Mutating a minibinder against an Aureispira DUF547 protein

The target is a DUF547 domain-containing protein from an unclassified Aureispira, possibly just one domain of it.

Target sequence: MRTLTSILFFSCLFLSLTSKAAPIKDAAEFFNHADDFFKNYAINGNIKYANLKQDPSNLQPLIDFIGLTPVKSIDVYRRKAYLINCYNLVVIKAVLDNYPIKKVKDTNKFFKKDKHKIGNEMITLDHLEYKIIFKEYKDPRLHFVLVCAAKGCPPIPSFAYTPGDLNYQINKQCQLALDNPNFLYLEDKDGIVKLSPIFKWYKNDFFPSIIDFINAHRSQKLPSSYTLDYYEYDWNLNAWEEL

Starting binder, 76 residues: SRERELEEVLRRLRRLKAELARLRRRARGRALIKVDYAGIMLFVVVHAAERARRGESGLTPAEFRAAIRKIREVAR

Computed backbone of the complex, before any changes:
């Protein structure tokens, strides 16, 4: 009885010790690992930060790959999807480095001062977003897939962006954000559409217009007689909390 | 008529979509990025044109023609 119990306990412990993640070798493996990470740690647009703080083993190989892999070494077919996942994973890592927190208190420090190892360079999230991603890709839909660790951002998906599905995935995330009444809502009493300040800050990115962009990606069209206004951004952390 | 002009716009948009698909198959590097950006713009304009054909307000035929010119310019 005691010997069998000891063998079972030892076997369980041995399996635990042999389950650590291997280093990611290439971009194809990166997308598979990223997809598994988001599947397990992103739920209903929120991140399991408490679980990640306790066991970061699913995140760390992704962060290591991002840190060591020059962006230009990722071929053009994969690069846009890679950079989107890279940005979102680094945002999650940056929150985790400060976790537990209720919100990012100093957004200027978080996005514009704190540096992260990306492609063997130490750069800010702001540099990655505007000097790398938006410099290369004039795609206004990216405002709805590059997340910012806050509930006011578009929801983070439970999957990785991939080269083969990228256009479909981005369009679906735009639709989910624009259909979400916490992100875009109508005040019917006054005939007003309340928009995220993202549309105000980046108004010139939306072609041919803000309304045309929204109506192309939203499942229901905005009432044509309504006027546009903007709400204040909700900066509370996008943490998933277990009951 | 407005209906006739919008149907012409839709025919031009379908031809532009086919043109971008052909260019994309051959595009490499920076050219691929430009063609994909043109495709993103075209997606929005096609949806706007379909709505205008159904009588929903939006761009005029002249504004659609200007949008088509802009998309071609971006693809170069």

The target's site combines helical residues, including Y137, R141, D212, A216 and H217, with loop residues such as K138, F207, P208 and K221. The binder faces it mainly with helix 2, joined by a loop and helix 3. All structures and binding changes here are computed predictions, not measurements. Mutations are always in the binder, and each step is compared with the best design so far.

1. Q: What do S57P in the loop and A67L in helix 3 do? A: The variant ranks worse and is dropped. S57 only grazes target S224, while A67 rests against target F207. Leucine may crowd that ring, or proline may constrain the loop, but the variant has no reliable pose to settle it.

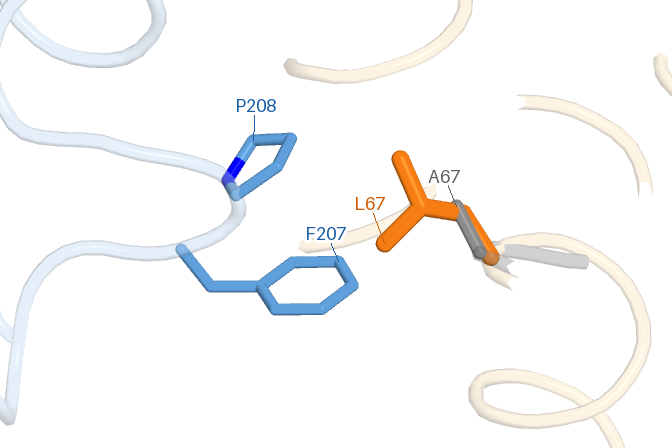
A67L overlaid on the earlier pose near target F207 and P208, with the old side chain gray, the new one orange and target residues blue. These views use one predicted model apiece and draw its polar contacts as dashes; the text follows the consensus of the predictions, so the two can differ.

2. Q: How do I40A in helix 2 and E56L in the loop fare? A: Predicted binding is far weaker. I40 lies against target D139 and R141, and E56 against target K221. Alanine shortens one contact and leucine removes a negative charge beside a lysine. Either could matter, and the new placement is uncertain.

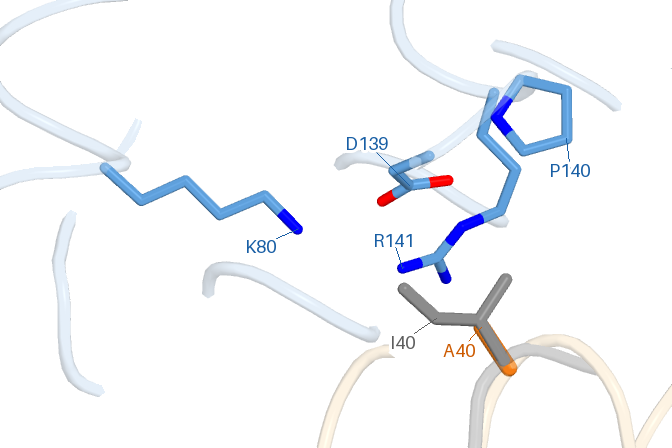
I40A with target K80, D139, P140 and R141.

3. Q: What if H47Y and L59Y add tyrosines to helix 2 and the loop? A: The design ranks far worse. H47 touches target A216 and L59 touches target P208. The larger rings may not fit, though no dependable pose emerges to show a clash.

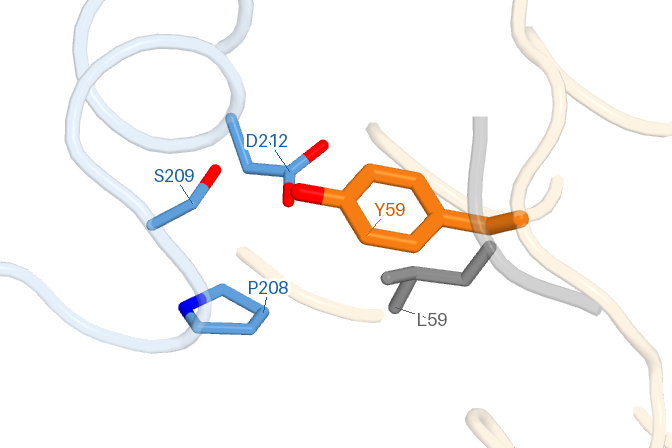
L59Y overlaid on the earlier pose beside target P208, S209 and D212.

4. Q: What comes of I33L and A48D, both in helix 2? A: Predicted binding weakens sharply, and the binder cannot be placed with confidence. I33 sits against target Y137, and A48 just reaches target D212. An aspartate there could repel D212, although the altered shape at 33 may also contribute.

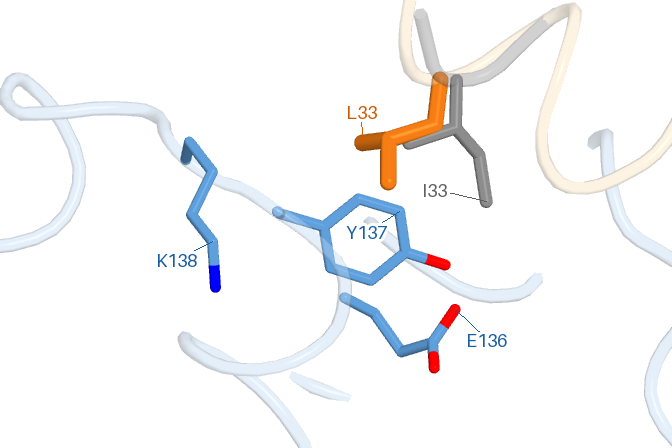
I33L overlaid on the earlier pose near target E136, Y137 and K138.

5. Q: What does H47D in helix 2 do alone? A: It ranks better and is carried forward. Aspartate keeps histidine's contact with target A216 and adds a salt bridge to target K221. That pairing of opposite charges plausibly explains the gain.

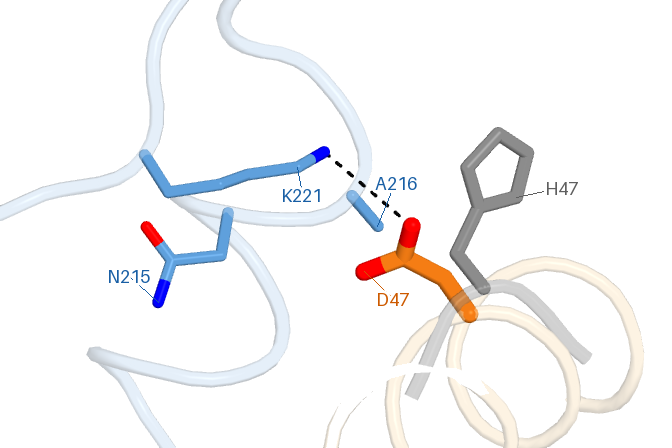
H47D with target N215, A216 and K221.

6. Q: And K70H in helix 3? A: Predicted binding is much weaker, so K70 stays. Both side chains touch target F207, so the contacts do not explain the loss. Lysine's long, flexible chain and positive charge may suit the aromatic ring better than a short, mostly neutral histidine.

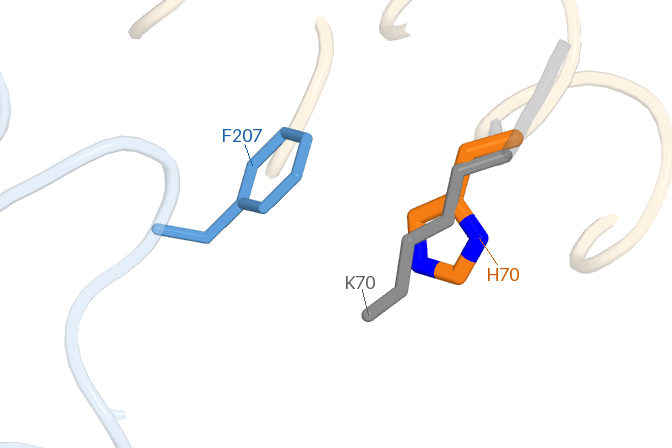
K70H beside target F207.

7. Q: What happens with L32E and D47H in helix 2? A: The pair ranks better and becomes the best design so far. L32, by now without a stable target contact, gives way to a glutamate that brushes target V76. H47 keeps the contact with target A216 but gives up the bridge to target K221. This design differs from the start only by L32E and outranks it, so that mutation earns credit, although its faint contact does not explain why.

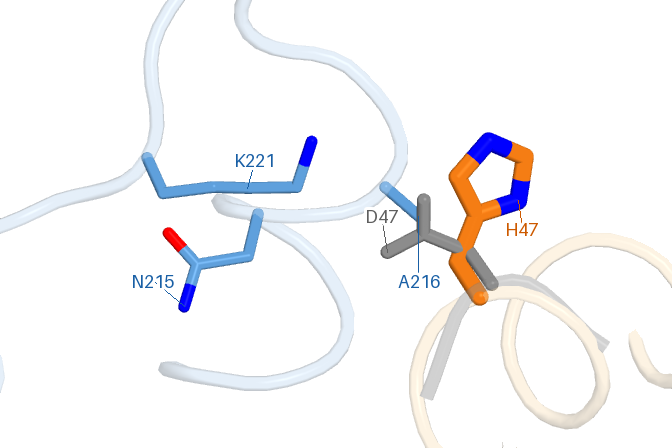
D47H with target N215, A216 and K221.

8. Q: How does the binder respond to R51Y in helix 2 with L59H in the loop? A: It ranks much worse, with no trustworthy pose. In the best design so far, R51 forms a salt bridge with target D212 and lies along target N215 and K221, while L59 meets target P208. Tyrosine cannot supply that bridge, a possible cause that this step does not isolate.

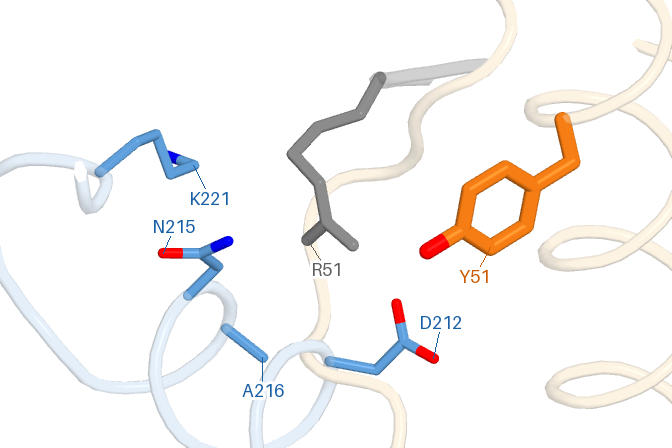
R51Y overlaid on the earlier pose near target D212, N215, A216 and K221.

9. Q: What about V44I and R51P in helix 2, plus A67P in helix 3? A: Predicted binding falls steeply. V44 nestles among target P208, D212, F213 and A216, where extra bulk may not fit. The prolines replace R51's bridge to target D212 and A67's methyl against target F207, and proline tends to break helices. With the pose unresolved, any of these could be responsible.

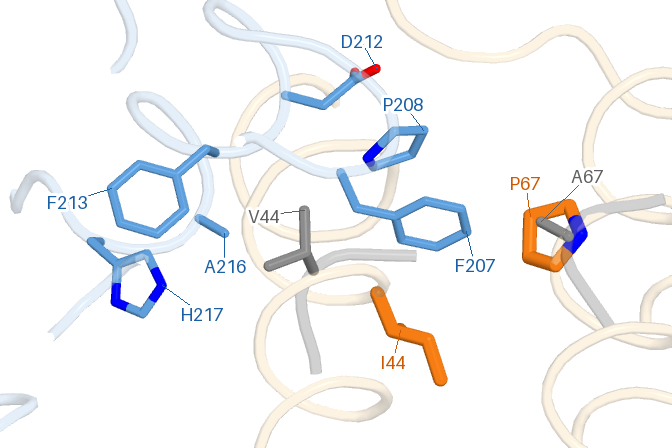
V44I and A67P overlaid on the earlier pose with target F207, P208, D212, F213, A216 and H217.

10. Q: Where do F43L and R51Q in helix 2 leave the design? A: It ranks far worse and has no settled pose. F43 lies against target A216 and H217, and leucine offers less surface. Glutamine is polar but lacks R51's charge for pairing with target D212. The recurring losses when R51 changes suggest it matters, though other mutations always accompany them.

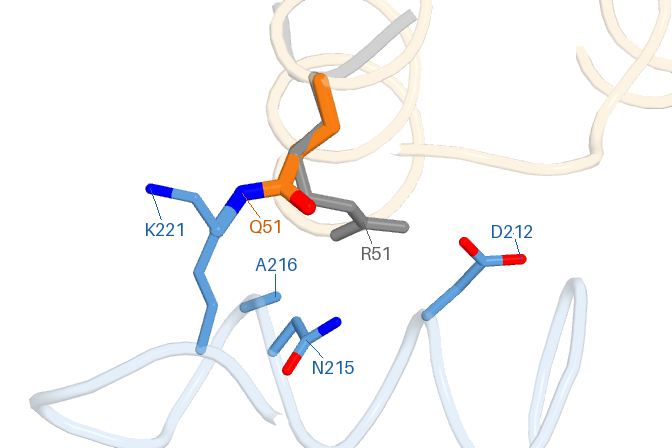
R51Q with target D212, N215, A216 and K221.

11. Q: What follows from R30E and Y37A in helix 2, with L59G in the loop? A: The ranking is about the same, and none is kept. Position 30 trades a salt bridge with target E136 for one with target R79, while sitting near E136's like charge. A37 retains only a trace of Y37's contact with target K138, and G59 loses L59's contact with target P208. These original side chains seem dispensable, unless gains and losses cancel.

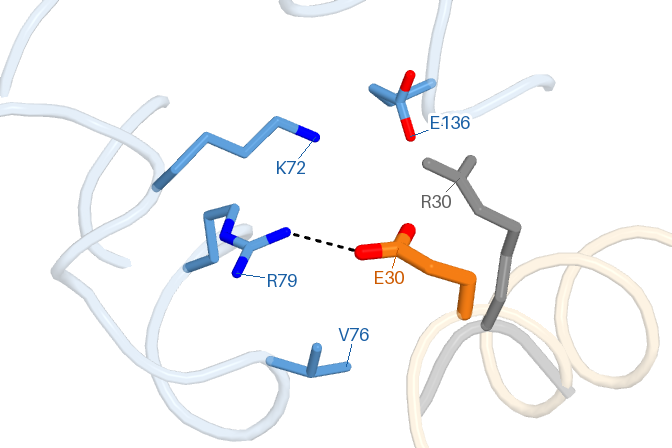
R30E with target K72, V76, R79 and E136.

12. Q: How do I33M, Y37W and I40D in helix 2 perform? A: Predicted binding is far weaker, and the pose is in doubt. Beforehand, I33 touches target V76 and Y137, Y37 touches target K138, and I40 touches target D139 and R141. Aspartate at 40 could pair with R141, but may instead be repelled by D139 or be costly to bury. The other mutations could share the blame.

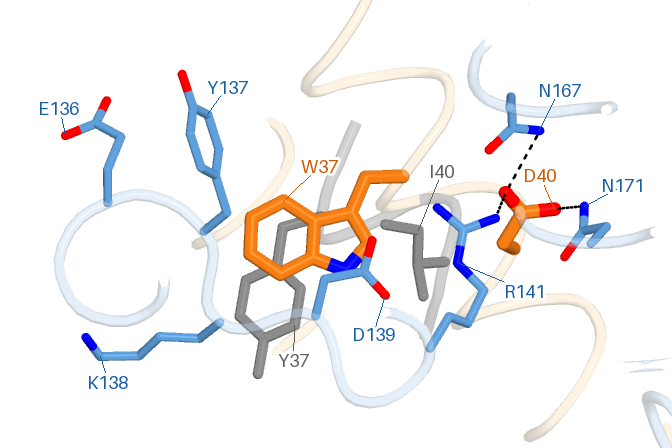
I40D and Y37W with target residues including Y137, K138, D139 and R141.

13. Q: What is the effect of Y37R, I40Y and R54K in helix 2? A: Predicted binding is stronger, and all three are carried forward. R37 keeps the contact with target K138, and position 54 makes no lasting target contact before or after. Where I40 met target D139 and R141, Y40 lies against target P140, R141, F213 and H217 and hydrogen-bonds to H217. Nearby, binder L59 gains target D212, binder F43 loses target H217 and binder V44 loses target F213. Tyrosine's broad ring and hydroxyl offer the likeliest explanation, though I40Y is not tested alone.

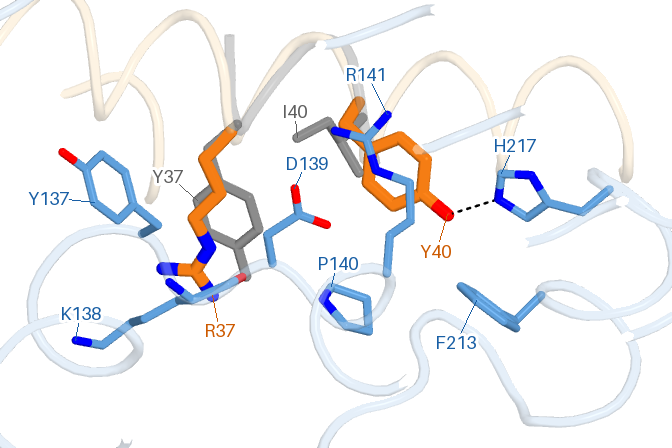
I40Y and Y37R with target residues including K138, P140, R141, F213 and H217.

14. Q: What do L59H in the loop and K70R in helix 3 change? A: Predicted binding is essentially unchanged, so neither is adopted. Histidine gives up leucine's contact with target P208 but stays against target D212 and hydrogen-bonds to it. Arginine, long and positive like lysine, remains on target F207. The tolerance of L59H here points toward R51Y as the problem in step 8.

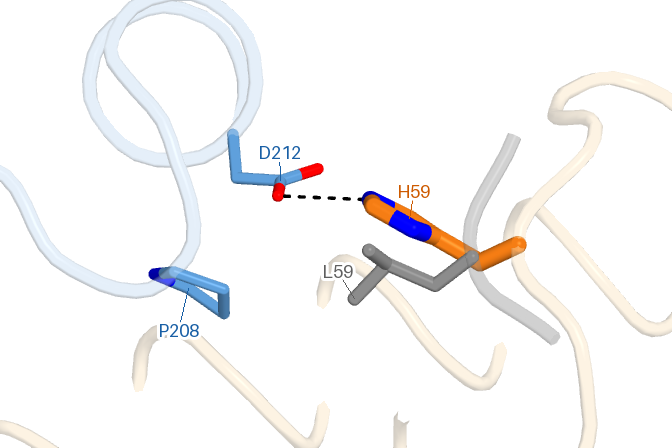
L59H beside target P208 and D212.

15. Q: What results from Y40I and R51Y in helix 2, with K70R in helix 3? A: The variant ranks far worse and cannot be reliably positioned. It removes both Y40's hydrogen bond to target H217 and R51's bridge to target D212. K70R, at target F207, appears tolerated in step 14, so the helix 2 mutations are the likelier causes.

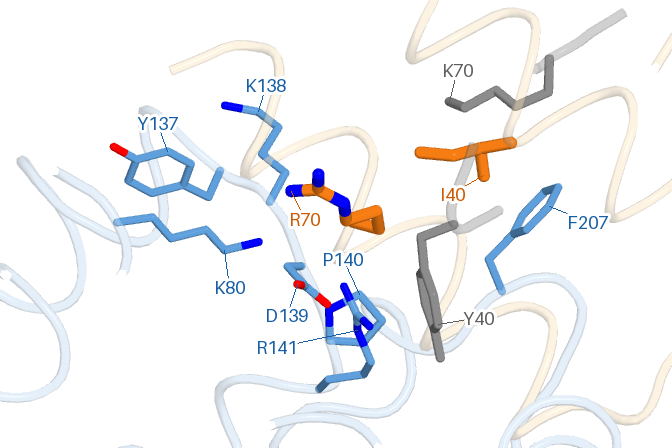
Y40I and K70R overlaid on the earlier pose with target residues including D139, P140, R141 and F207.

16. Q: How do G29A in the loop before helix 2, and R30Q and Y40M within that helix, turn out? A: Predicted binding drops heavily, leaving no convincing pose. G29 and R30 only skim target V76 and E136, respectively. Methionine lacks Y40's ring and its hydroxyl for target H217, which may explain the drop, though replacing a flexible glycine could also strain the loop.

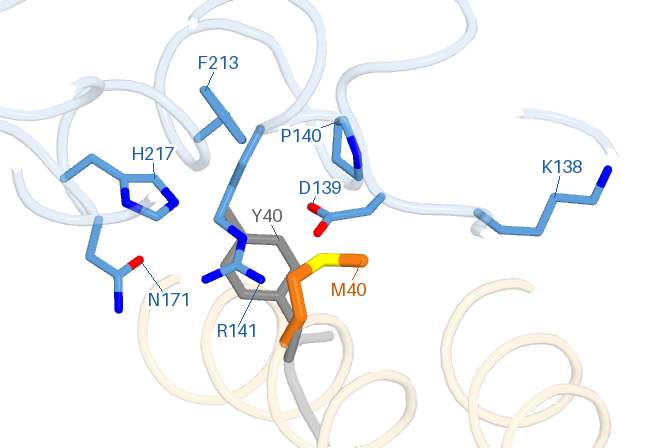
Y40M with target residues including P140, R141, F213 and H217.

The best design overall comes from step 13 and carries L32E, Y37R, I40Y and R54K. It ranks far better than the start, and its predicted interface is confident.

Final sequence: SRERELEEVLRRLRRLKAELARLRRRARGRAEIKVDRAGYMLFVVVHAAERARKGESGLTPAEFRAAIRKIREVAR

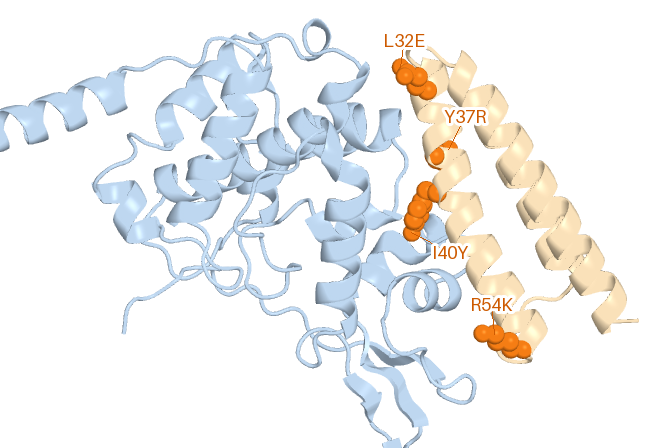
The final complex, with the target pale blue, the binder pale orange and side chains that differ from the start as orange spheres.

Against this target, the predictions favor a binder whose helix 2 carries tyrosine at 40, reaching target P140, R141, F213 and H217, and arginine at 51, pairing with target D212. The favored design covers target F207 and P208 with nonpolar M41, V44, V45, L59, A67 and I71, and sets I33 against target Y137. Position 70, also on target F207, appears to need a long, positive side chain. Glutamate is favored over leucine at 32, position 47 accepts histidine or aspartate, and positions 30, 37 and 59 seem more permissive.

The clearest mutation to avoid is K70H. On the weaker evidence of combined mutations, the predictions also disfavor replacing R51, alanine, aspartate or methionine at 40, an acid at 48 beside target D212, extra bulk at 44 or 67, and prolines within the helices.